The target is a cupin type-2 domain-containing protein from Pseudomonas.

Target sequence: MKPSMLTPLFTALIALALQGCSNSASTVAIERKVLLQSSASWDSTPYTHYPYAEPQLSVLKLKIPANTQLPWHRHAMPNAAYVLSGELTIESKESGQVRRVKQGEAVAEMVNITHRGVTGEEPVELIVFYAGSEGIPLSE

Starting minibinder sequence: MTEEEVYEKIETMKGMSFDEKEELSASLLVYANQNDMDLDEIKEALEDAFGDPKAELYIYKYFI

The predicted pose of the binder on its target:
Amino acid sequence: MKPSMLTPLFTALIALALQGCSNSASTVAIERKVLLQSSASWDSTPYTHYPYAEPQLSVLKLKIPANTQLPWHRHAMPNAAYVLSGELTIESKESGQVRRVKQGEAVAEMVNITHRGVTGEEPVELIVFYAGSEGIPLSE
Amino acid sequence: MTEEEVYEKIETMKGMSFDEKEELSASLLVYANQNDMDLDEIKEALEDAFGDPKAELYIYKYFI
Repeated sequence: MKPSMLTPLFTALIALALQGCSNSASTVAIERKVLLQSSASWDSTPYTHYPYAEPQLSVLKLKIPANTQLPWHRHAMPNAAYVLSGELTIESKESGQVRRVKQGEAVAEMVNITHRGVTGEEPVELIVFYAGSEGIPLSE
Repeated sequence: MTEEEVYEKIETMKGMSFDEKEELSASLLVYANQNDMDLDEIKEALEDAFGDPKAELYIYKYFI
């Protein structure tokens, strides 16, 4: 009759299994980070509404070389960007306001306001989302 | 590159694929902008060389 030696080993195995289950349960939690939620562009100009025309979503992946100044332009629809690498500087033509957007940051872009993107000594890689309409240019 | 050489490059677009036309157009607009060239004239030349009635959908696509 050797019940005492089997009982301690059985208890130890149960304790290890419970620890493993606890660790597994902790990994199922949903993690979230809000990168952007805004009713206004980065200069605090309110958005008005989405276009009423036939919707056409666009998602672009862009690589902009170092030491680049993009042309002045505007967008007719709400849009947002997320910087994958480097640092993008955005300049408003009329106000002269500047916004820097670093790697891992999102920005609410300008609608019907003339602006440009500028890169410094490093290239910039980014994702841009446009809530656009069929037949409407993404930039003008 | 001179402004004349920019227009010569634009003329080569007729034989290019659609993707090549888009890429060259974006590059030439950035180059022209950085060198203080007449962007309105260059944009018009690019639209004409693209040979598509919706050319503006493609040549201004990549600005942010």

All structures and binding effects here are computed rather than measured, so they may be mistaken.

Round 1 makes Q34Y in the binder's second helix, where the glutamine hydrogen-bonds to the backbone of target Q69. Once this change is made, the binder is predicted to grip the target more loosely than its parent, the starting design. The variant has no reliably modelled binding arrangement, so it is only a guess that the bulky ring fits poorly against this target loop. Q34 stays.

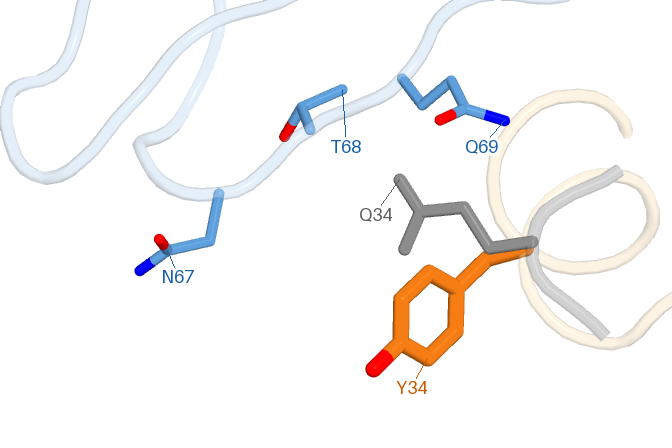
Q34Y beside target N67, T68 and Q69, with the old side chain gray, the new one orange and target residues blue. Throughout, dashed lines are the polar contacts of just the one model drawn; a bond that most other predictions lack is treated as absent in the text.

Round 2 tries L39V in helix 3, where the leucine just grazes target P71. Compared with the parent, it produces about equivalent predicted binding. The valine has no consistent contact with the target, while binder K61 picks up target L138 and binder Y62 loses target L60. The leucine probably contributes little to the interface, and the change is not kept.

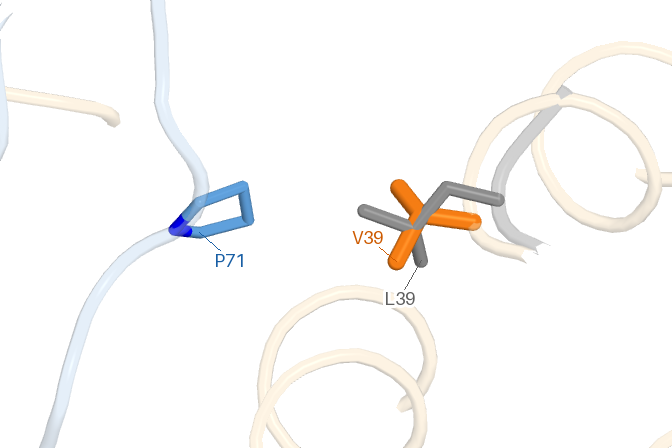
L39V with target P71.

Round 3 makes L57H in helix 4, where the leucine lies against target G135, I136 and P137. Predicted affinity goes up sharply, and this becomes the parent. The histidine keeps only P137, but binder Y60 gains target H73 and E140, and binder Q34 settles against target Q69. Binder Y62 loses target L60 and L62. The benefit may come from the binder seating itself differently, more than from the histidine's own contact.

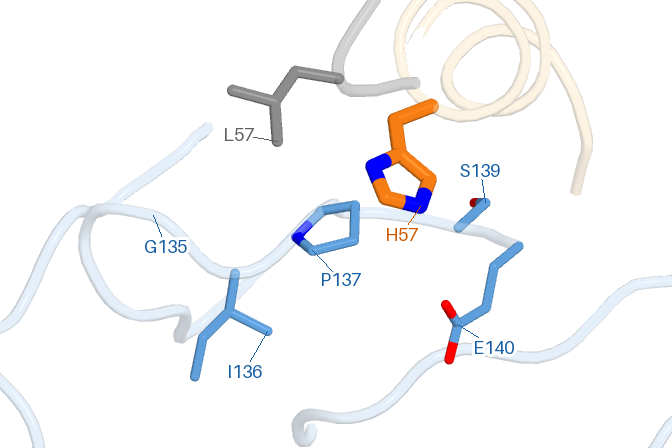
L57H with target G135, I136, P137, S139 and E140.

Round 4 is V30A in helix 2, where the valine lightly brushes target T68, Q69, L70 and P71. With alanine there, the binder is expected to hold on far more loosely than the parent does. Faint contact with Q69 through P71 remains, but T68 is out of reach and binder Q34 no longer rests against Q69. The valine's extra bulk may support the fit between helix and loop, light as its contacts look. V30 stays.

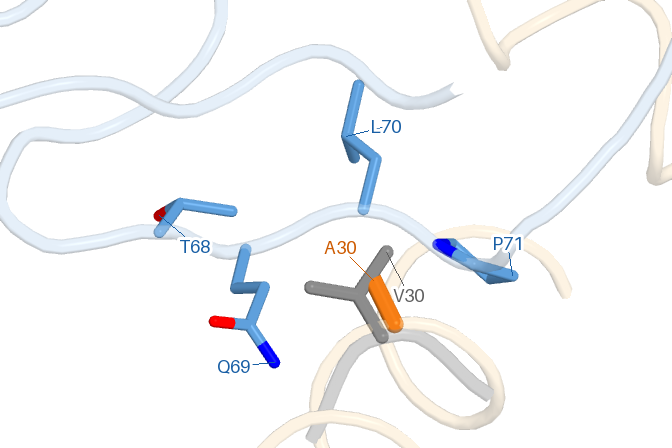
V30A with target T68, Q69, L70 and P71.

Round 5 tries Q34I. In the current parent, this glutamine lies against target T68 and Q69 and hydrogen-bonds to the Q69 backbone. The change produces much looser predicted binding and is dropped. There is no trustworthy model of the bound variant to inspect, though a branched hydrocarbon has neither glutamine's reach nor its amide, which could explain the loss.

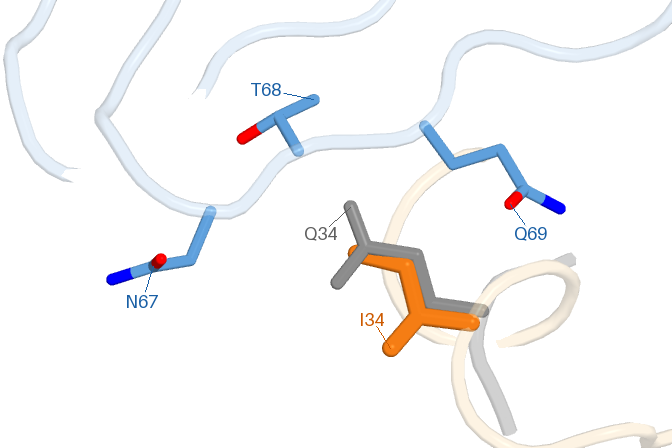
Q34I with target N67, T68 and Q69.

Round 6 makes Q34T, replacing the same glutamine at target T68 and Q69. Predicted affinity falls steeply, so Q34 stays. Threonine still hydrogen-bonds to the Q69 backbone but loses the packing on both residues. Binder V30 gains contact with target L70, and binder N33 bonds to the L70 backbone, without making up the difference. A hydrogen bond alone seems insufficient here, and glutamine's length and shape probably matter too.

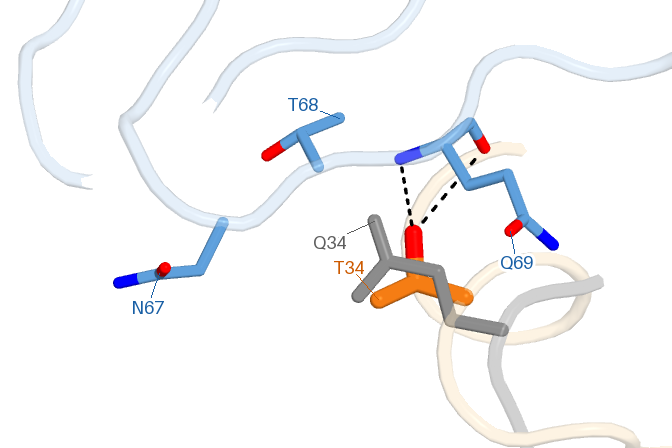
Q34T with target N67, T68 and Q69.

Round 7 makes I64L at the binder's C-terminus. The isoleucine nestles among target L62, E109, L126 and V128, while its backbone hydrogen-bonds to target H73 and the G117 backbone. Once the change is made, the modelled grip is looser than the parent's. Leucine keeps those bonds, along with L126 and V128, but trades L62 and E109 for target L88. The side chains are similarly hydrophobic, so shape is the likely cause. The parent stands.

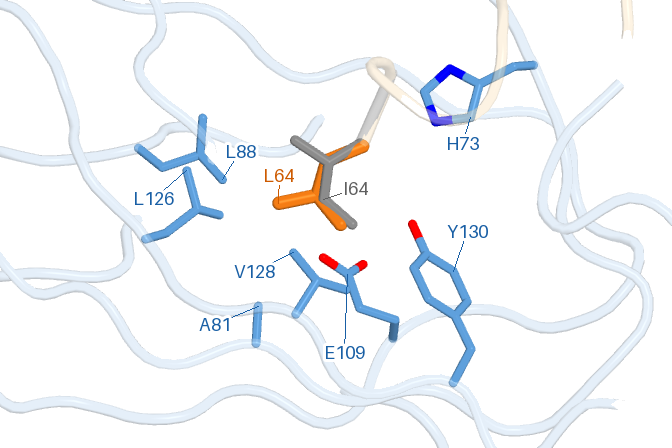
I64L with target H73, L88, E109, L126 and V128 among the surrounding residues.

Round 8 is N33I in helix 2, where the asparagine hydrogen-bonds to the backbone of target Q69 and leans on P71. Against the parent, it produces far looser predicted binding and is discarded. The variant cannot be placed on the target with any certainty. An isoleucine side chain cannot make that hydrogen bond, which plausibly leaves the loop's backbone without a partner.

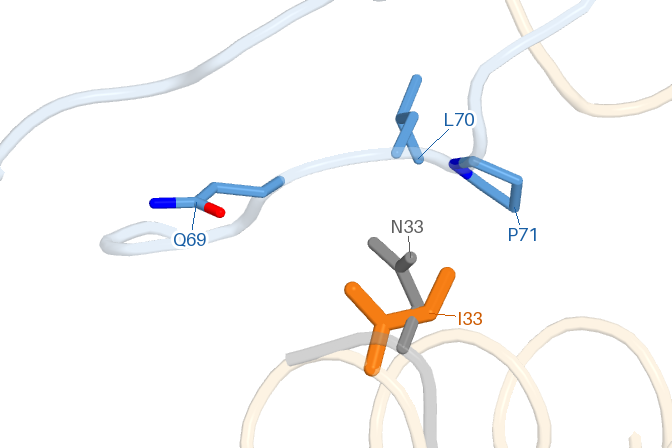
N33I with target Q69, L70 and P71.

Round 9 tries I64P, replacing the terminal isoleucine that contacts target L62, E109, L126 and V128 and bonds through its backbone to H73 and G117. Predicted affinity goes up, and the parent now carries L57H and I64P. Proline sits against L62, L126 and the target's own I64, keeping the H73 bond but giving up G117, E109 and V128. Its compact ring may suit this hydrophobic patch while reducing the cost of ordering a flexible tail.

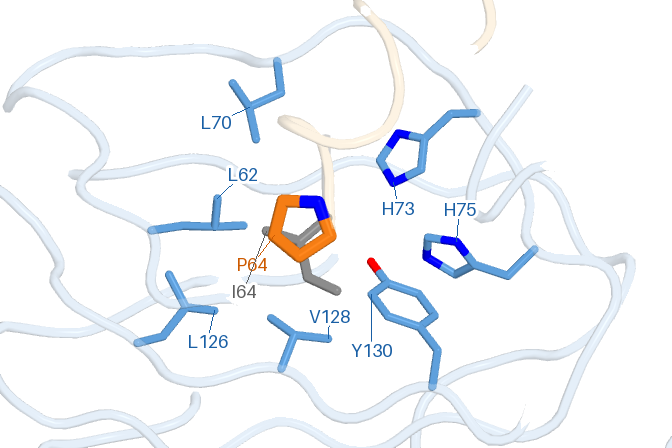
I64P with target L62, L70, H73, H75, L126, V128 and Y130.

Round 10 makes F63M in the binder's tail. The phenylalanine covers target L70, P71 and H73, with backbone hydrogen bonds to H73 and S139. With methionine in place, the binder is predicted to grip more loosely than the parent. All those contacts survive, and binder L29 and Y60 gain target P71 while binder Y62 gains target L60, though binder P64 loses target I64. A flat, rigid ring probably fits here better than a flexible chain. F63 stays.

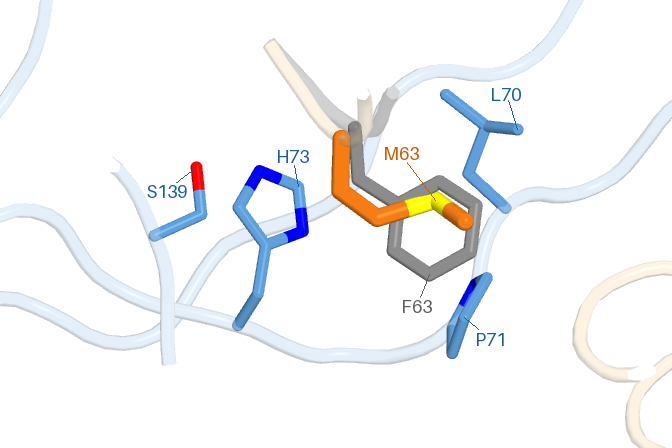
F63M with target L70, P71, H73 and S139.

Round 11 is D40E in helix 3, where the aspartate has no lasting contact with the target. The change produces predicted binding roughly equal to the parent's. Glutamate does not engage the target either, and it preserves the charge, so there is presumably little to alter. It is not carried forward.

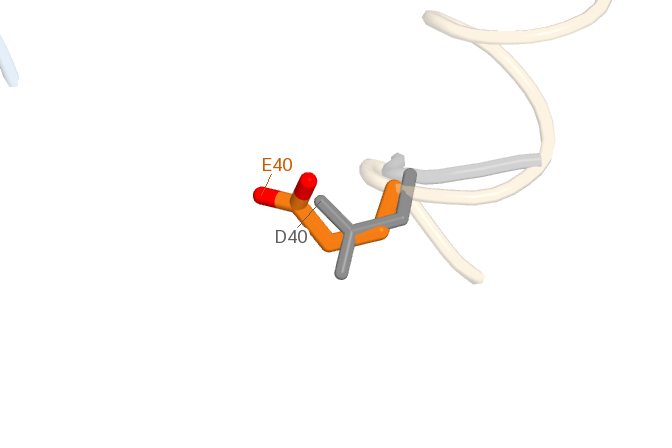
D40E, with no target residue near enough to draw.

Round 12 makes K61Y in helix 4, where the lysine rests on target L138. Predicted affinity drops a long way, and the change is rejected. Tyrosine keeps L138 and adds target L60, and binder P64 gains target L70, but binder Y60 loses target H73. The large ring may shift its neighbours out of a better arrangement, at a cost the added contacts do not repay.

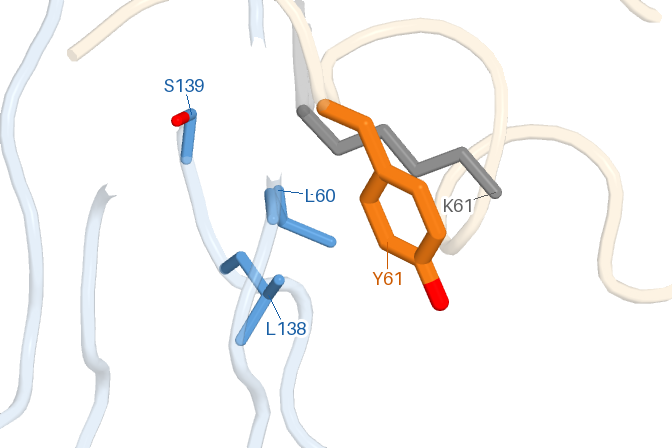
K61Y with target L60, L138 and S139.

Round 13 tries S25G, at a helix 2 serine that makes no regular contact with the target. After this change, the binder is expected to grip about as tightly as the parent does. Glycine also stays off the interface, and although binder L29 now meets target P71, that brings no evident benefit. The parent keeps S25.

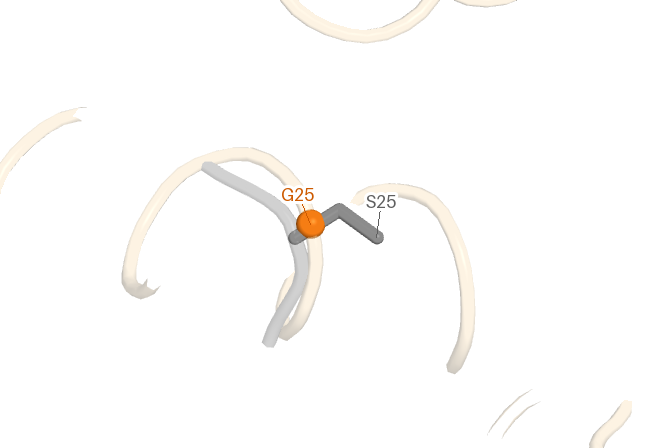
S25G, with no target residue within drawing range.

Round 14 is K61S, again replacing the lysine that lies on target L138. Compared with the parent, it produces tighter predicted binding, so it joins L57H and I64P in the new parent. Serine only skims target L60 and S139, and binder L29 gains target P71, a contact that also appeared with S25G to no advantage. Taken with K61Y, this suggests that a small side chain leaves its neighbours room to settle, though removing the positive charge could also help.

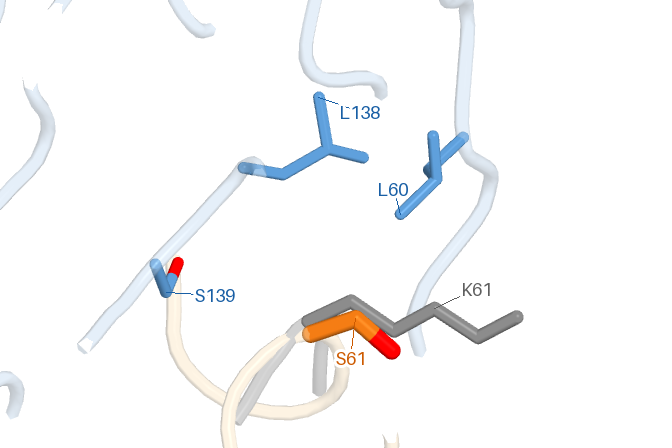
K61S with target L60, L138 and S139.

Round 15 makes P64T. The proline contacts target L62, I64 and L126, with a backbone hydrogen bond to H73. Predicted affinity goes down, so P64 stays. Threonine keeps L62 and the H73 bond and adds a hydrogen bond to target E109, but loses target I64 and L126. Binder F63 also loses its bond to H73, and binder L29 leaves target P71. The new polar contact apparently cannot replace the ring's packing and rigidity.

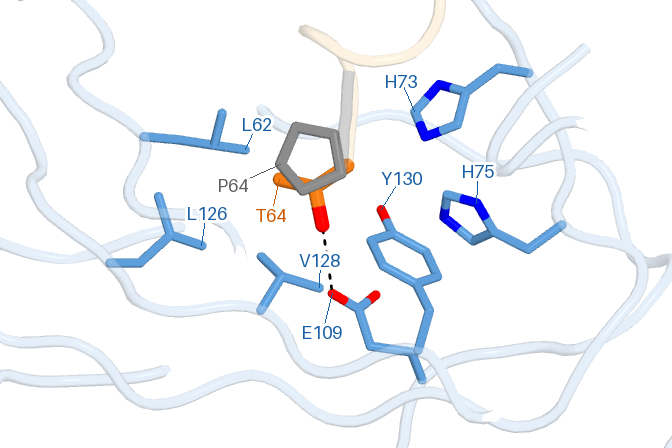
P64T with target L62, H73, H75, E109, L126, V128 and Y130.

Round 16 tries E47V in helix 3, where the glutamate has no persistent target partner. Once it is made, the computed grip is about the same as the parent's. Valine finds no partner either, which likely explains why losing a charge matters so little here. The change is left out.

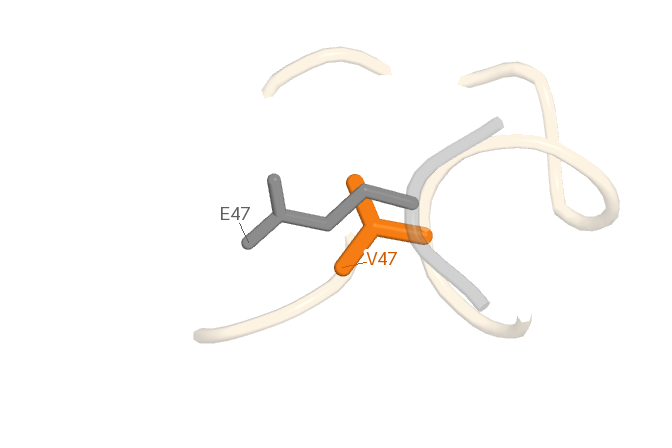
E47V, with no target residue close enough to show.

Round 17 is Q34K, replacing the glutamine that fits against target T68 and Q69 and bonds to the Q69 backbone. It produces far looser predicted binding than the parent and is dropped. Lysine makes only glancing contact with target N67. It has the length that threonine lacks, but its charged tip seems a poor substitute for the neutral amide.

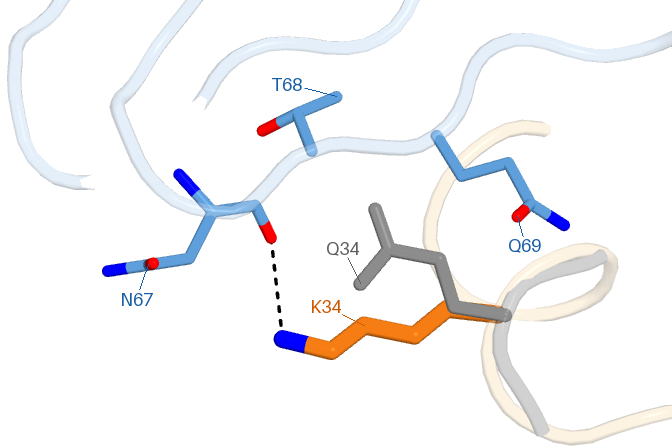
Q34K with target N67, T68 and Q69.

Round 18 makes P64V, replacing the proline held against target L62, I64 and L126 and bonded to H73. Predicted affinity falls sharply, and the parent is retained. Valine keeps L126 and the H73 bond, reaches target L88 and restores the G117 backbone bond, but loses target L62 and I64. Elsewhere, binder L29, Q34 and Y60 lose target P71, T68 and H73 respectively, while binder E56 and H57 gain contacts along target G135 to P137. This suggests that the terminal residue influences how the whole binder sits.

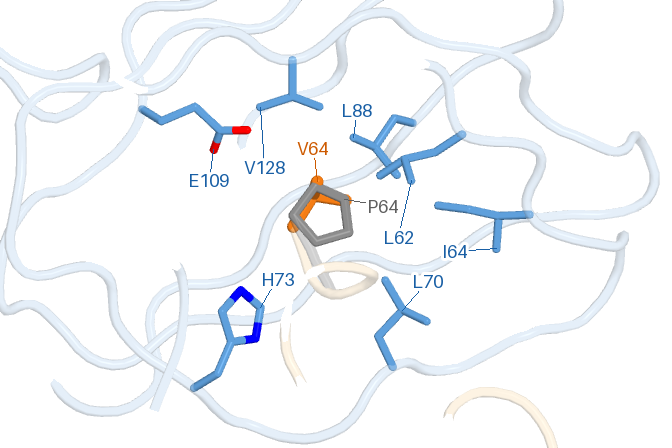
P64V with target L62, I64, L70, H73, L88, E109 and V128.

The best design overall is the one from round 14, carrying L57H, K61S and I64P. It is predicted to bind far better than the start, and its interface is modelled with confidence.

Final sequence: MTEEEVYEKIETMKGMSFDEKEELSASLLVYANQNDMDLDEIKEALEDAFGDPKAEHYIYSYFP

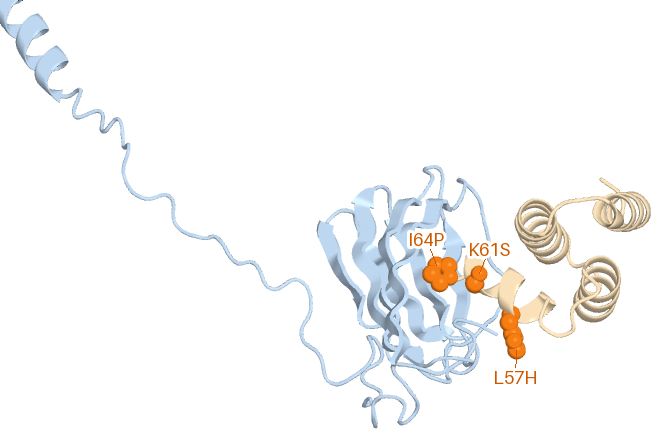
The whole final complex, with the target pale blue, the binder pale orange and the side chains from L57H, K61S and I64P as orange spheres.

The predictions favor a binder that meets the target's T68 to P71 loop with neutral amides at positions 33 and 34, which combine packing with hydrogen bonds to the Q69 backbone. Valine is preferred to alanine beside them at 30, and binder L29 adds contact with target P71. At the other end, they favor histidine over leucine at 57 against target P137, a small serine at 61, and an aromatic ring at 63 over target L70, P71 and H73. At 64, proline does best among the residues tried, lying on the hydrophobic strand residues L62, I64 and L126 of the target. Binder Y60 spans target H73, S139 and E140, although no round tests a replacement.

The changes to avoid, by these predictions, are replacing either amide, trimming V30, putting a bulky ring at 61, swapping the ring at 63 for a flexible chain, and ending the binder with a branched side chain in place of proline. The changes tried at binder positions 25, 39, 40 and 47, at or beyond the edge of the interface, make little predicted difference.